Reading a nanobody interface on a HEAT repeat protein

A phenylalanine sits on a helix of the target, a HEAT repeat-containing protein from Bacillaceae, where three aromatic side chains of the starting nanobody gather around it. Nearby lie acidic residues, several lysines and a nonpolar patch.

Target sequence: MKYEEIENNNNDYFIEQINSKDKENVVKGLLGLALYGSGFEFIQDTLVKFSKNEDENIRGIAILGFGHIARLYGKIDKDVVIPIVQNGLKKTKAKLLKDNQPQP

Starting nanobody: EVKLVESGGGLVQPGGSLRLSCAASGRSISDEIVGWYRQTPGKQRDLVAGIYHKGKTRYGDSVKGRFTISRDNTKNTVYLQMNSLKPEDTAVYYCAALGDSSETHVPRWYWGQGTQVTVSS

This is the structural model for those sequences.
């Protein structure tokens, strides 16, 4: 973990994590960008691209990120984001049949 | 991998126009999220204009109505037309693309080296 950066720092720190070969760092960078990054459009576009990745953890964190930016910025591009979330919910619903836990 | 090279920066008077070009090589950017960002010393890079999912465009609030982003997929190039330029538009302008890495199969942000735009009398 890089100690030079606090969790509410500039985008460059999170982008470096996102560009990592280590998927755990990618997940950390995506979450950090959504919570502490700057530029709604930049963040949303990043999350959109990662929400389509084949890795389940990367898709999941990107979808969680949409929730964070929607709360923080009070807006989201519904035409783009809603289909992504609905597809993720179908996948999550299939998993949740084991847990009996609905998505809010 | 994608390599991005900006060109078209320079010195221009207030009210003038300038067209930036971003030539991509190594891979097609026709399906990638692409955009222009700008940075002044001591500040973070701010969105100027972008093309994302389904060709939708986005603009920073300070440039709406003055700047136009476009993409020519046959030339693998992104353009930024800047009209009615103001001293506040002075910055280094960076082209960026978000595309898949062939190495990791995980998306990666790619940046050009930047081109200086200076708006001054």
């Amino acid at each position: 973990m890089k100690y030079e950066e606090i969790e509410n720092n500039n985008n460059d720190y999170f982008i470096e994590q996102i560009n990592s070969k280590d998927k755990e760092n990618v997940v950390k960078g995506l979450l950090g960008l959504a919570l502490y990054g700057s530029g709604f459009e930049f963040i949303q576009d990043t999350l959109v691209k990662f929400s389509k990745n084949e890795d389940e953890n990367i898709r999941g964190i990107a979808i969680l990120g949409f929730g964070h930016i929607a709360r923080l910025y009070g807006k989201i591009d519904k035409d783009v984001v809603i289909p992504i979330v609905q597809n993720g919910l179908k996948k999550t619903k299939a998993k949740l049949l084991k847990d009996n836990q609905p998505q809010p | 991998e994608v390599k991005l090279v900006e060109s078209g920066g320079g010195l221009v008077q207030p009210g003038g126009s300038l067209r930036l070009s971003c030539a991509a090589s190594g891979r097609s950017i026709s399906d990638e999220i692409v955009g222009w960002y700008r940075q002044t010393p001591g500040k973070q890079r701010d969105l100027v204009a972008g093309i994302y999912h389904k060709g939708k465009t986005r603009y920073g609030d300070s440039v709406k109505g003055r700047f136009t982003i476009s993409r020519d997929n046959t030339k693998n190039t992104v353009y930024l037309q800047m009209n009615s330029l103001k001293p506040e538009d002075t910055a280094v302008y960076y082209c960026a693309a978000l595309g898949d890495s062939s190495e990791t199969h995980v998306p990666r942000w790619y940046w050009g080296q930047g081109t200086q735009v200076t708006v001054s009398s």

None of these binders has been made or assayed, so every structure and binding effect is a prediction. Residues are numbered sequentially along each chain, not by an antibody scheme. Each trial makes replacements in the incumbent, the best binder so far, and is judged against it.

Q: Trial 1 is K56→V/H105→Y. In CDR2, K56 forms salt bridges with target D77 and D79; in CDR3, H105 has a backbone hydrogen bond to target N53. Is the predicted binder stronger, weaker or unchanged?

A: Much weaker, with no reliable bound arrangement. Valine cannot pair with the aspartates, a plausible cost, though either replacement could be responsible.

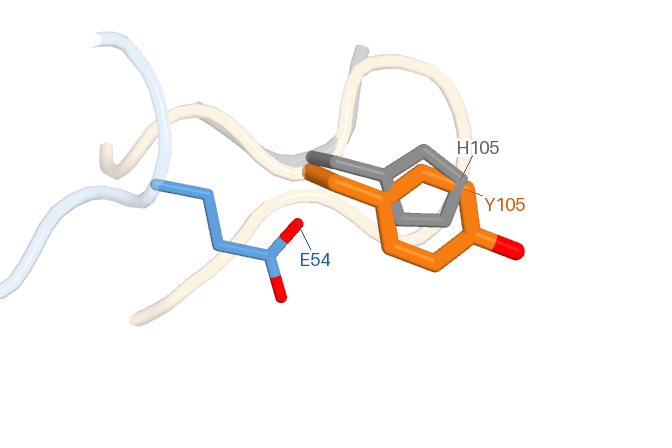
H105→Y near target E54, with the old side chain gray, the new one orange and target residues blue. Only one of the repeated predictions is pictured each time, with dashes for its possible hydrogen bonds; the discussion ignores those that don't recur across predictions.

Q: Trial 2 is V106→I. This CDR3 valine rests against target V26, F50 and I58. Which way does predicted affinity move?

A: Upward, and the variant becomes the incumbent. I106 meets target K23, V26 and I58, while binder K56 loses its bridge to target D79. The extra carbon may fill this largely nonpolar patch better.

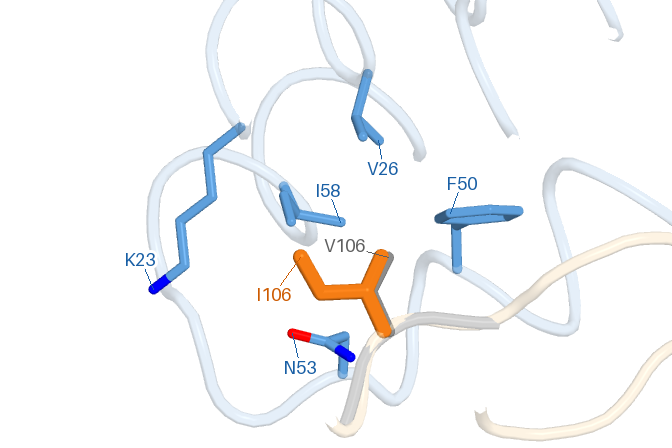
V106→I among target K23, V26, F50, N53 and I58.

Q: Trial 3 is R58→K/L98→Y. R58 in CDR2 lies against target E41 and pairs with D45, while L98 in CDR3 leans on target K49. What is the computed verdict?

A: Strongly detrimental, and no dependable complex emerges. Tyrosine may crowd the interface, or lysine may miss the hydrogen bonds of arginine's broad tip.

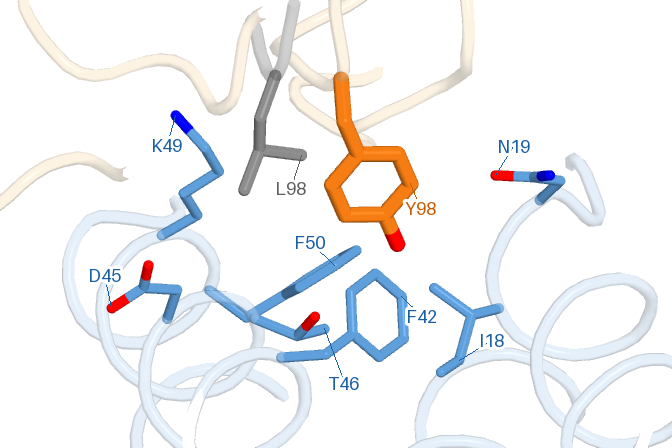
L98→Y near target F42, D45, T46, K49 and F50.

Q: Trial 4 is H53→E/I106→L. H53 in CDR2 touches target V80, and I106 touches target K23, V26 and I58. Is the pair expected to harm or help?

A: It apparently helps, and both replacements pass into the new incumbent. E53 forms a salt bridge with target K52, while L106 only grazes the nonpolar patch. Binder Y52 and W109 gain contacts with target D45, and binder K56 with target V80, although binder D100, E103 and H105 lose polar links. The new charge pair is an attractive explanation, but neither replacement is tested alone.

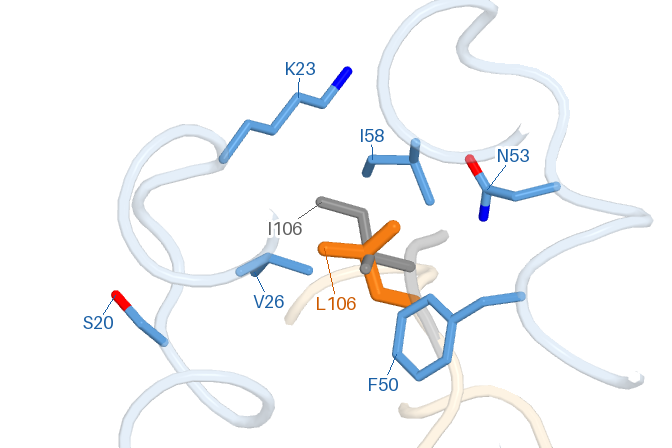
I106→L among target S20, K23, V26, F50, N53 and I58.

Q: Trial 5 is L98→D, at the leucine resting on target K49. Does the prediction belong under stronger, weaker or no change?

A: Far weaker, with no trustworthy placement of the binder. Aspartate beside lysine sounds appealing, but leucine probably uses the lysine's hydrocarbon stem, and an acid here may be repelled by target D45.

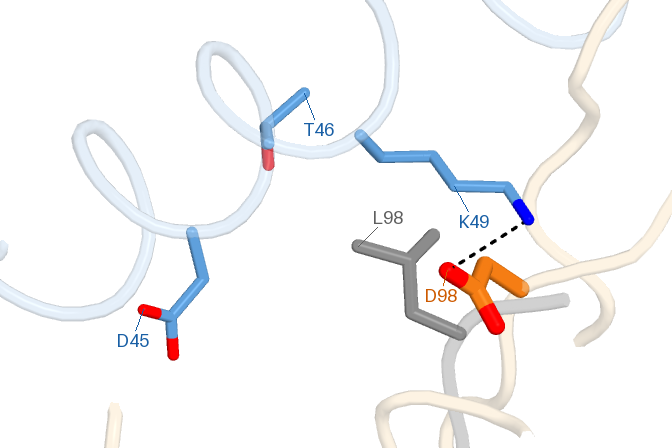
L98→D beside target D45, T46 and K49.

Q: Trial 6 is T104→Y. This CDR3 threonine sits against K21 in a target loop. In which direction is affinity expected to shift?

A: Sharply downward. Y104 still meets target K21, but binder K56 and W109 lose their contacts with target V80 and D45, even as polar links form elsewhere. The large ring may shift how the binder sits.

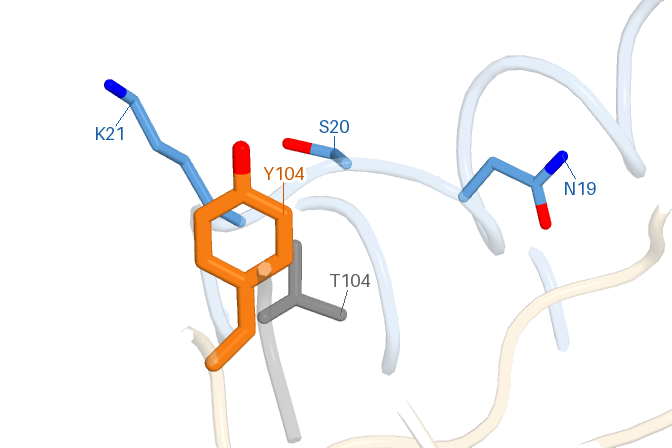
T104→Y beside target N19, S20 and K21.

Q: Trial 7 is K56→T/R58→K. K56 now pairs with target D79 and touches V80; R58 bridges target D45 and D77 and touches E41. What is the modelled verdict?

A: Detrimental. T56 holds no lasting contact, and K58 merely brushes target Q44. Losing the salt bridges to the acidic patch is the likely cost, and keeping a positive charge at binder position 58 does not preserve them here.

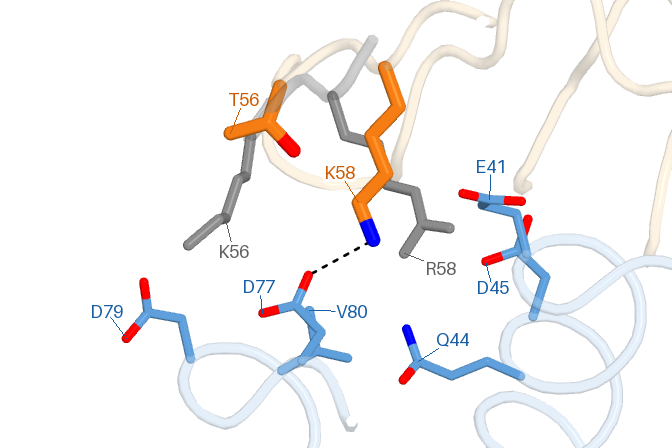
K56→T/R58→K with target E41, Q44, D45, D77, D79 and V80.

Q: Trial 8 is E53→S/K56→V. E53 pairs with target K52, and K56 meets target D79 and V80. Is this predicted to be harmful or helpful?

A: Harmful, apparently. Neither new side chain keeps hold of the target. Binder D100 and E103 regain bridges to target K49 and K21, which seem a poor exchange for the two lost from CDR2.

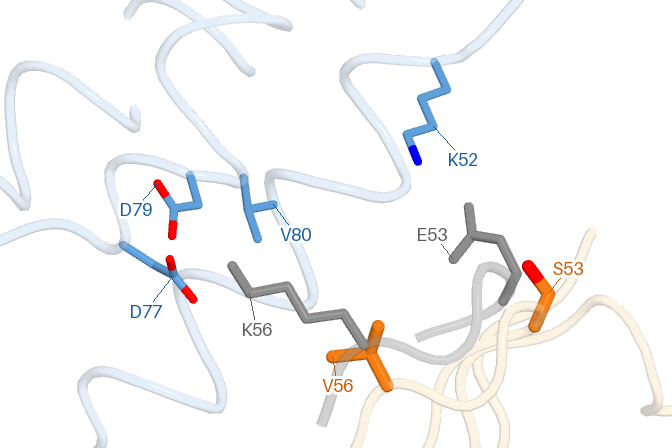
E53→S/K56→V with target K52, D77, D79 and V80.

Q: Trial 9 is P107→I. The CDR3 proline nestles against target K49 and F50. Is modelled binding stronger, weaker or the same?

A: Much weaker, and the bound position becomes uncertain. Isoleucine is also nonpolar, so proline's compact ring and its restraint of the backbone are probably what count.

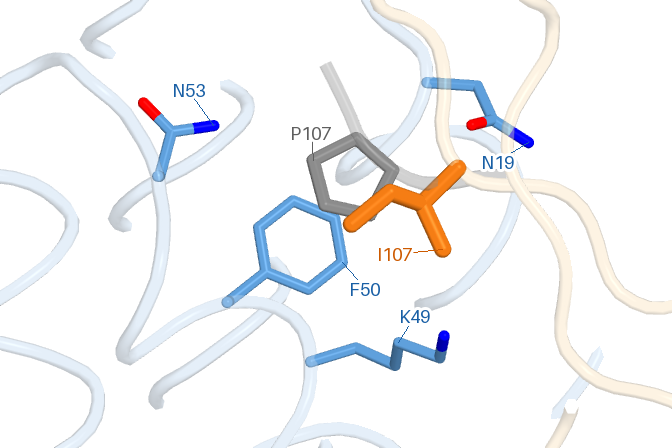
P107→I near target N19, K49, F50 and N53.

Q: Trial 10 is D100→E/W109→Y, both in CDR3. D100 skims target K49, while W109 lies against target F42 and D45 and hydrogen-bonds to T46. Where does predicted affinity go?

A: Downward. Y109 keeps the bond to target T46 and contacts I15, I18, N19 and F42, but E100 comes close to target E54. Charge repulsion, the smaller ring or both may be at fault.

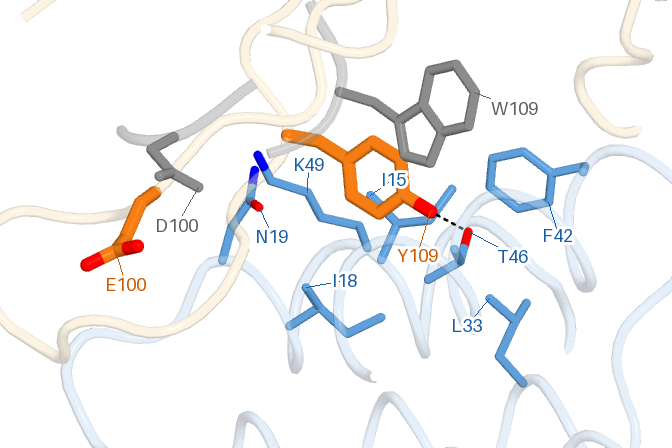
D100→E/W109→Y with target I15, I18, N19, F42, T46 and K49.

Q: Trial 11 is D100→N/H105→Y. The old residues make only glancing contact with target K49 and N53, respectively. What verdict does the prediction give?

A: Roughly neutral, so the incumbent stays. The new residues touch the same partners just as lightly, suggesting that these side chains contribute little.

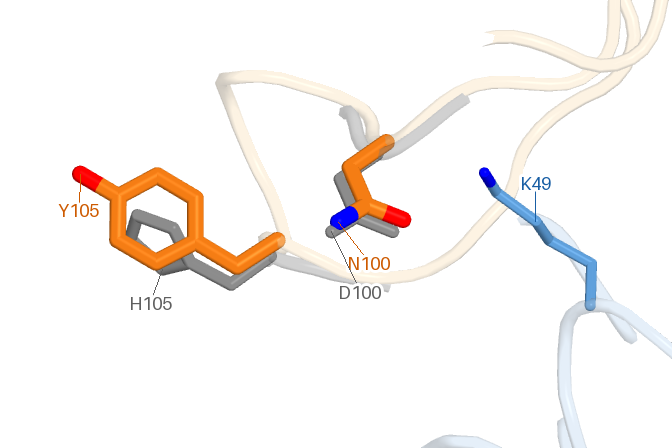
D100→N/H105→Y with target K49.

Q: Trial 12 is W109→T, at the tryptophan that meets target F42, D45 and T46. Should we expect harm or help?

A: Severe harm is predicted, with no convincing docked structure. Threonine can form hydrogen bonds, but is probably too small and polar to cover the same surface.

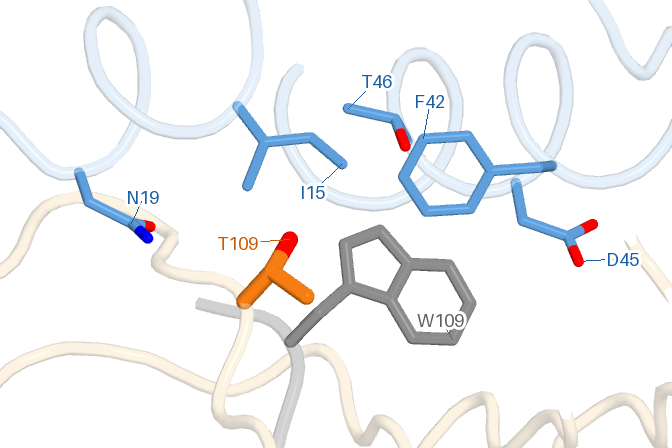
W109→T near target I15, N19, F42, D45 and T46.

Q: Trial 13 is T104→Q, at the threonine touching target K21. Is the computed result stronger binding, weaker binding or no change?

A: Far weaker binding is predicted. Q104 still touches target K21, but binder L47, K56 and W109 lose contact with target E41, V80 and D45, respectively, and W109 moves toward target I15 and N19. The local contact does not explain the drop.

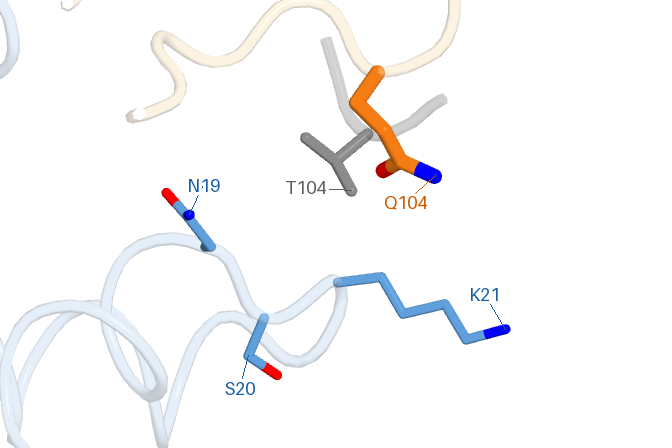
T104→Q beside target N19, S20 and K21.

Q: Trial 14 is W109→V, again at the residue contacting target F42, D45 and T46. Which way does modelled affinity shift?

A: Downward, though less steeply than with threonine. V109 reaches target I15, F42 and F50 and has a backbone hydrogen bond to N19. Since valine and threonine are similar in size, the comparison suggests a preference for nonpolar surface here.

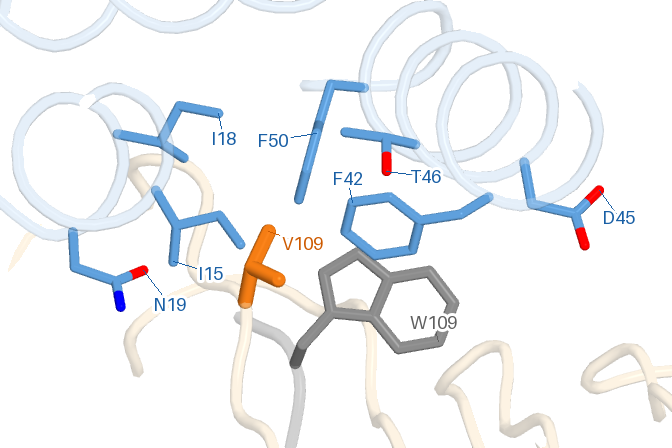
W109→V among target I15, N19, F42, D45, T46 and F50.

Q: Trial 15 is E53→W/L106→S. E53 pairs with target K52, and L106 lightly touches the patch around target V26, F50 and I58. What is the predicted verdict?

A: Strongly detrimental. W53 lies against target V48 and K52 without a salt bridge, and S106 has no persistent partner. Losing the charge pair and losing the nonpolar cover may both matter.

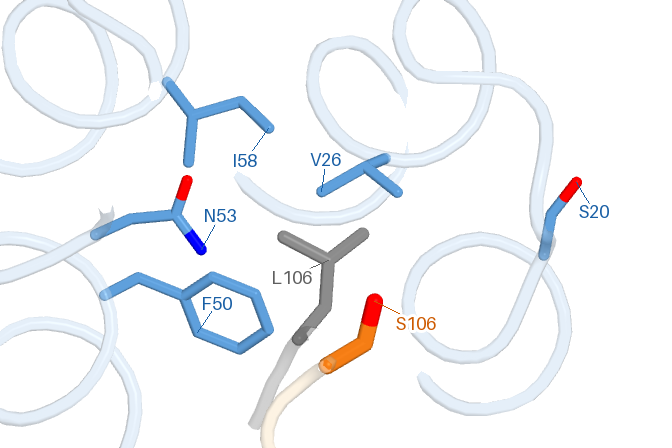
L106→S near target S20, V26, F50, N53 and I58.

Q: Trial 16 is P107→L/R108→T. P107 rests on target K49 and F50, while R108 lies along target N19 and hydrogen-bonds to its backbone. Is the computed effect harmful or helpful?

A: Very harmful, apparently, leaving no credible binding geometry. This fits the earlier loss of proline, although removing the arginine may contribute.

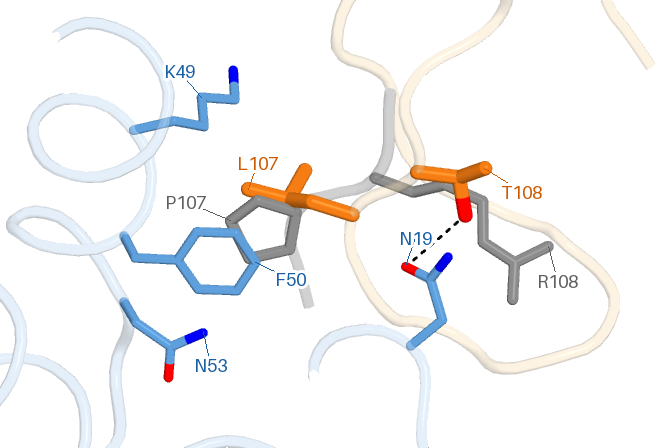
P107→L/R108→T with target N19, K49, F50 and N53.

Q: Trial 17 is G99→K/T104→Q. G99 in CDR3 just reaches target K49, and T104 rests on target K21. Is the predicted binder stronger, weaker or unchanged?

A: About unchanged, and the incumbent stays. Both positions keep their contacts, while binder E32 gains a bridge to target K49 and binder Y52 bonds to target Q44 and D77. Because T104→Q alone fares so poorly, K99 appears to compensate, perhaps indirectly.

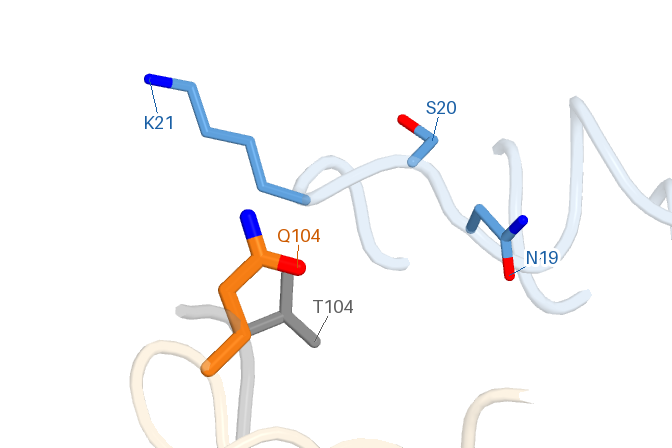
T104→Q with target N19, S20 and K21.

Q: Trial 18 is R58→I. The arginine touches target E41 and bridges D45 and D77. In which direction does computed affinity move?

A: Steeply downward. I58 keeps the contact with target E41 but forms neither salt bridge, suggesting that nonpolar contact alone is insufficient on this acidic surface.

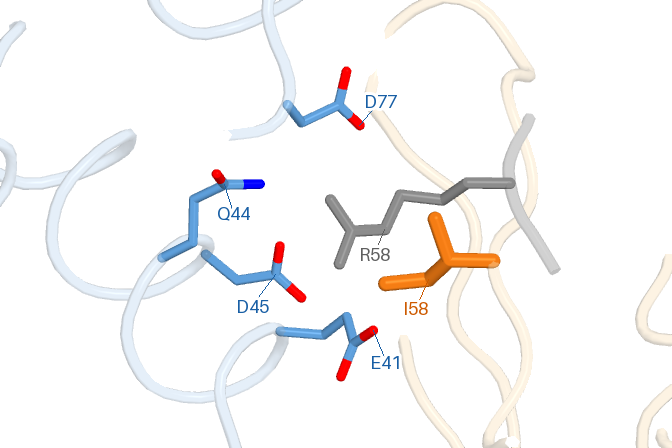
R58→I beside target E41, Q44, D45 and D77.

The best design in the series comes from trial 4. It carries H53→E/V106→L relative to the start and is predicted to bind far better, with a confidently modelled interface.

Final nanobody: EVKLVESGGGLVQPGGSLRLSCAASGRSISDEIVGWYRQTPGKQRDLVAGIYEKGKTRYGDSVKGRFTISRDNTKNTVYLQMNSLKPEDTAVYYCAALGDSSETHLPRWYWGQGTQVTVSS

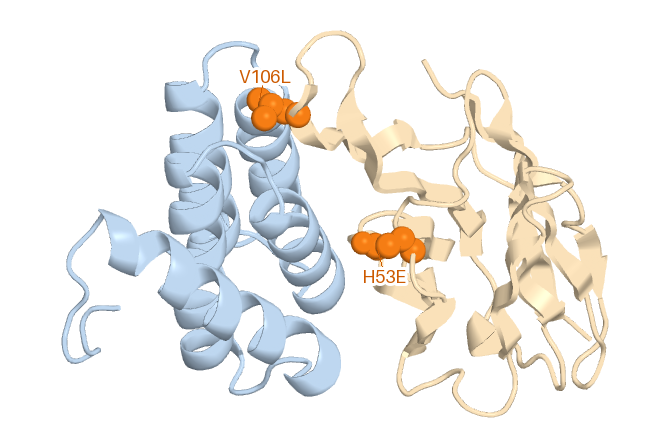
The final complex, with the target pale blue, the binder pale orange and side chains that differ from the start as orange spheres.

The predictions favor a CDR2 that matches the target's charges: E53 opposite target K52, K56 opposite target D79, and R58 spanning target D45 and D77, with binder Y52 also bonding to D45. Of these, only R58 is tested alone. Around target F42 they favor tryptophan at binder position 109, flanked by framework Y37 and W111, which are never varied.

Elsewhere in CDR3, they favor leucine at 98 and proline at 107 against target K49, threonine at 104 against target K21, and probably a sizeable aliphatic residue at 106. Binder positions 100 and 105 look more tolerant. They disfavor stripping charge from CDR2, placing an acid at 98, enlarging 104 on its own, replacing the proline or shrinking the tryptophan. Extra salt bridges from binder D100 and E103 appear in several lower-ranked variants, so they seem a poor substitute for these central contacts.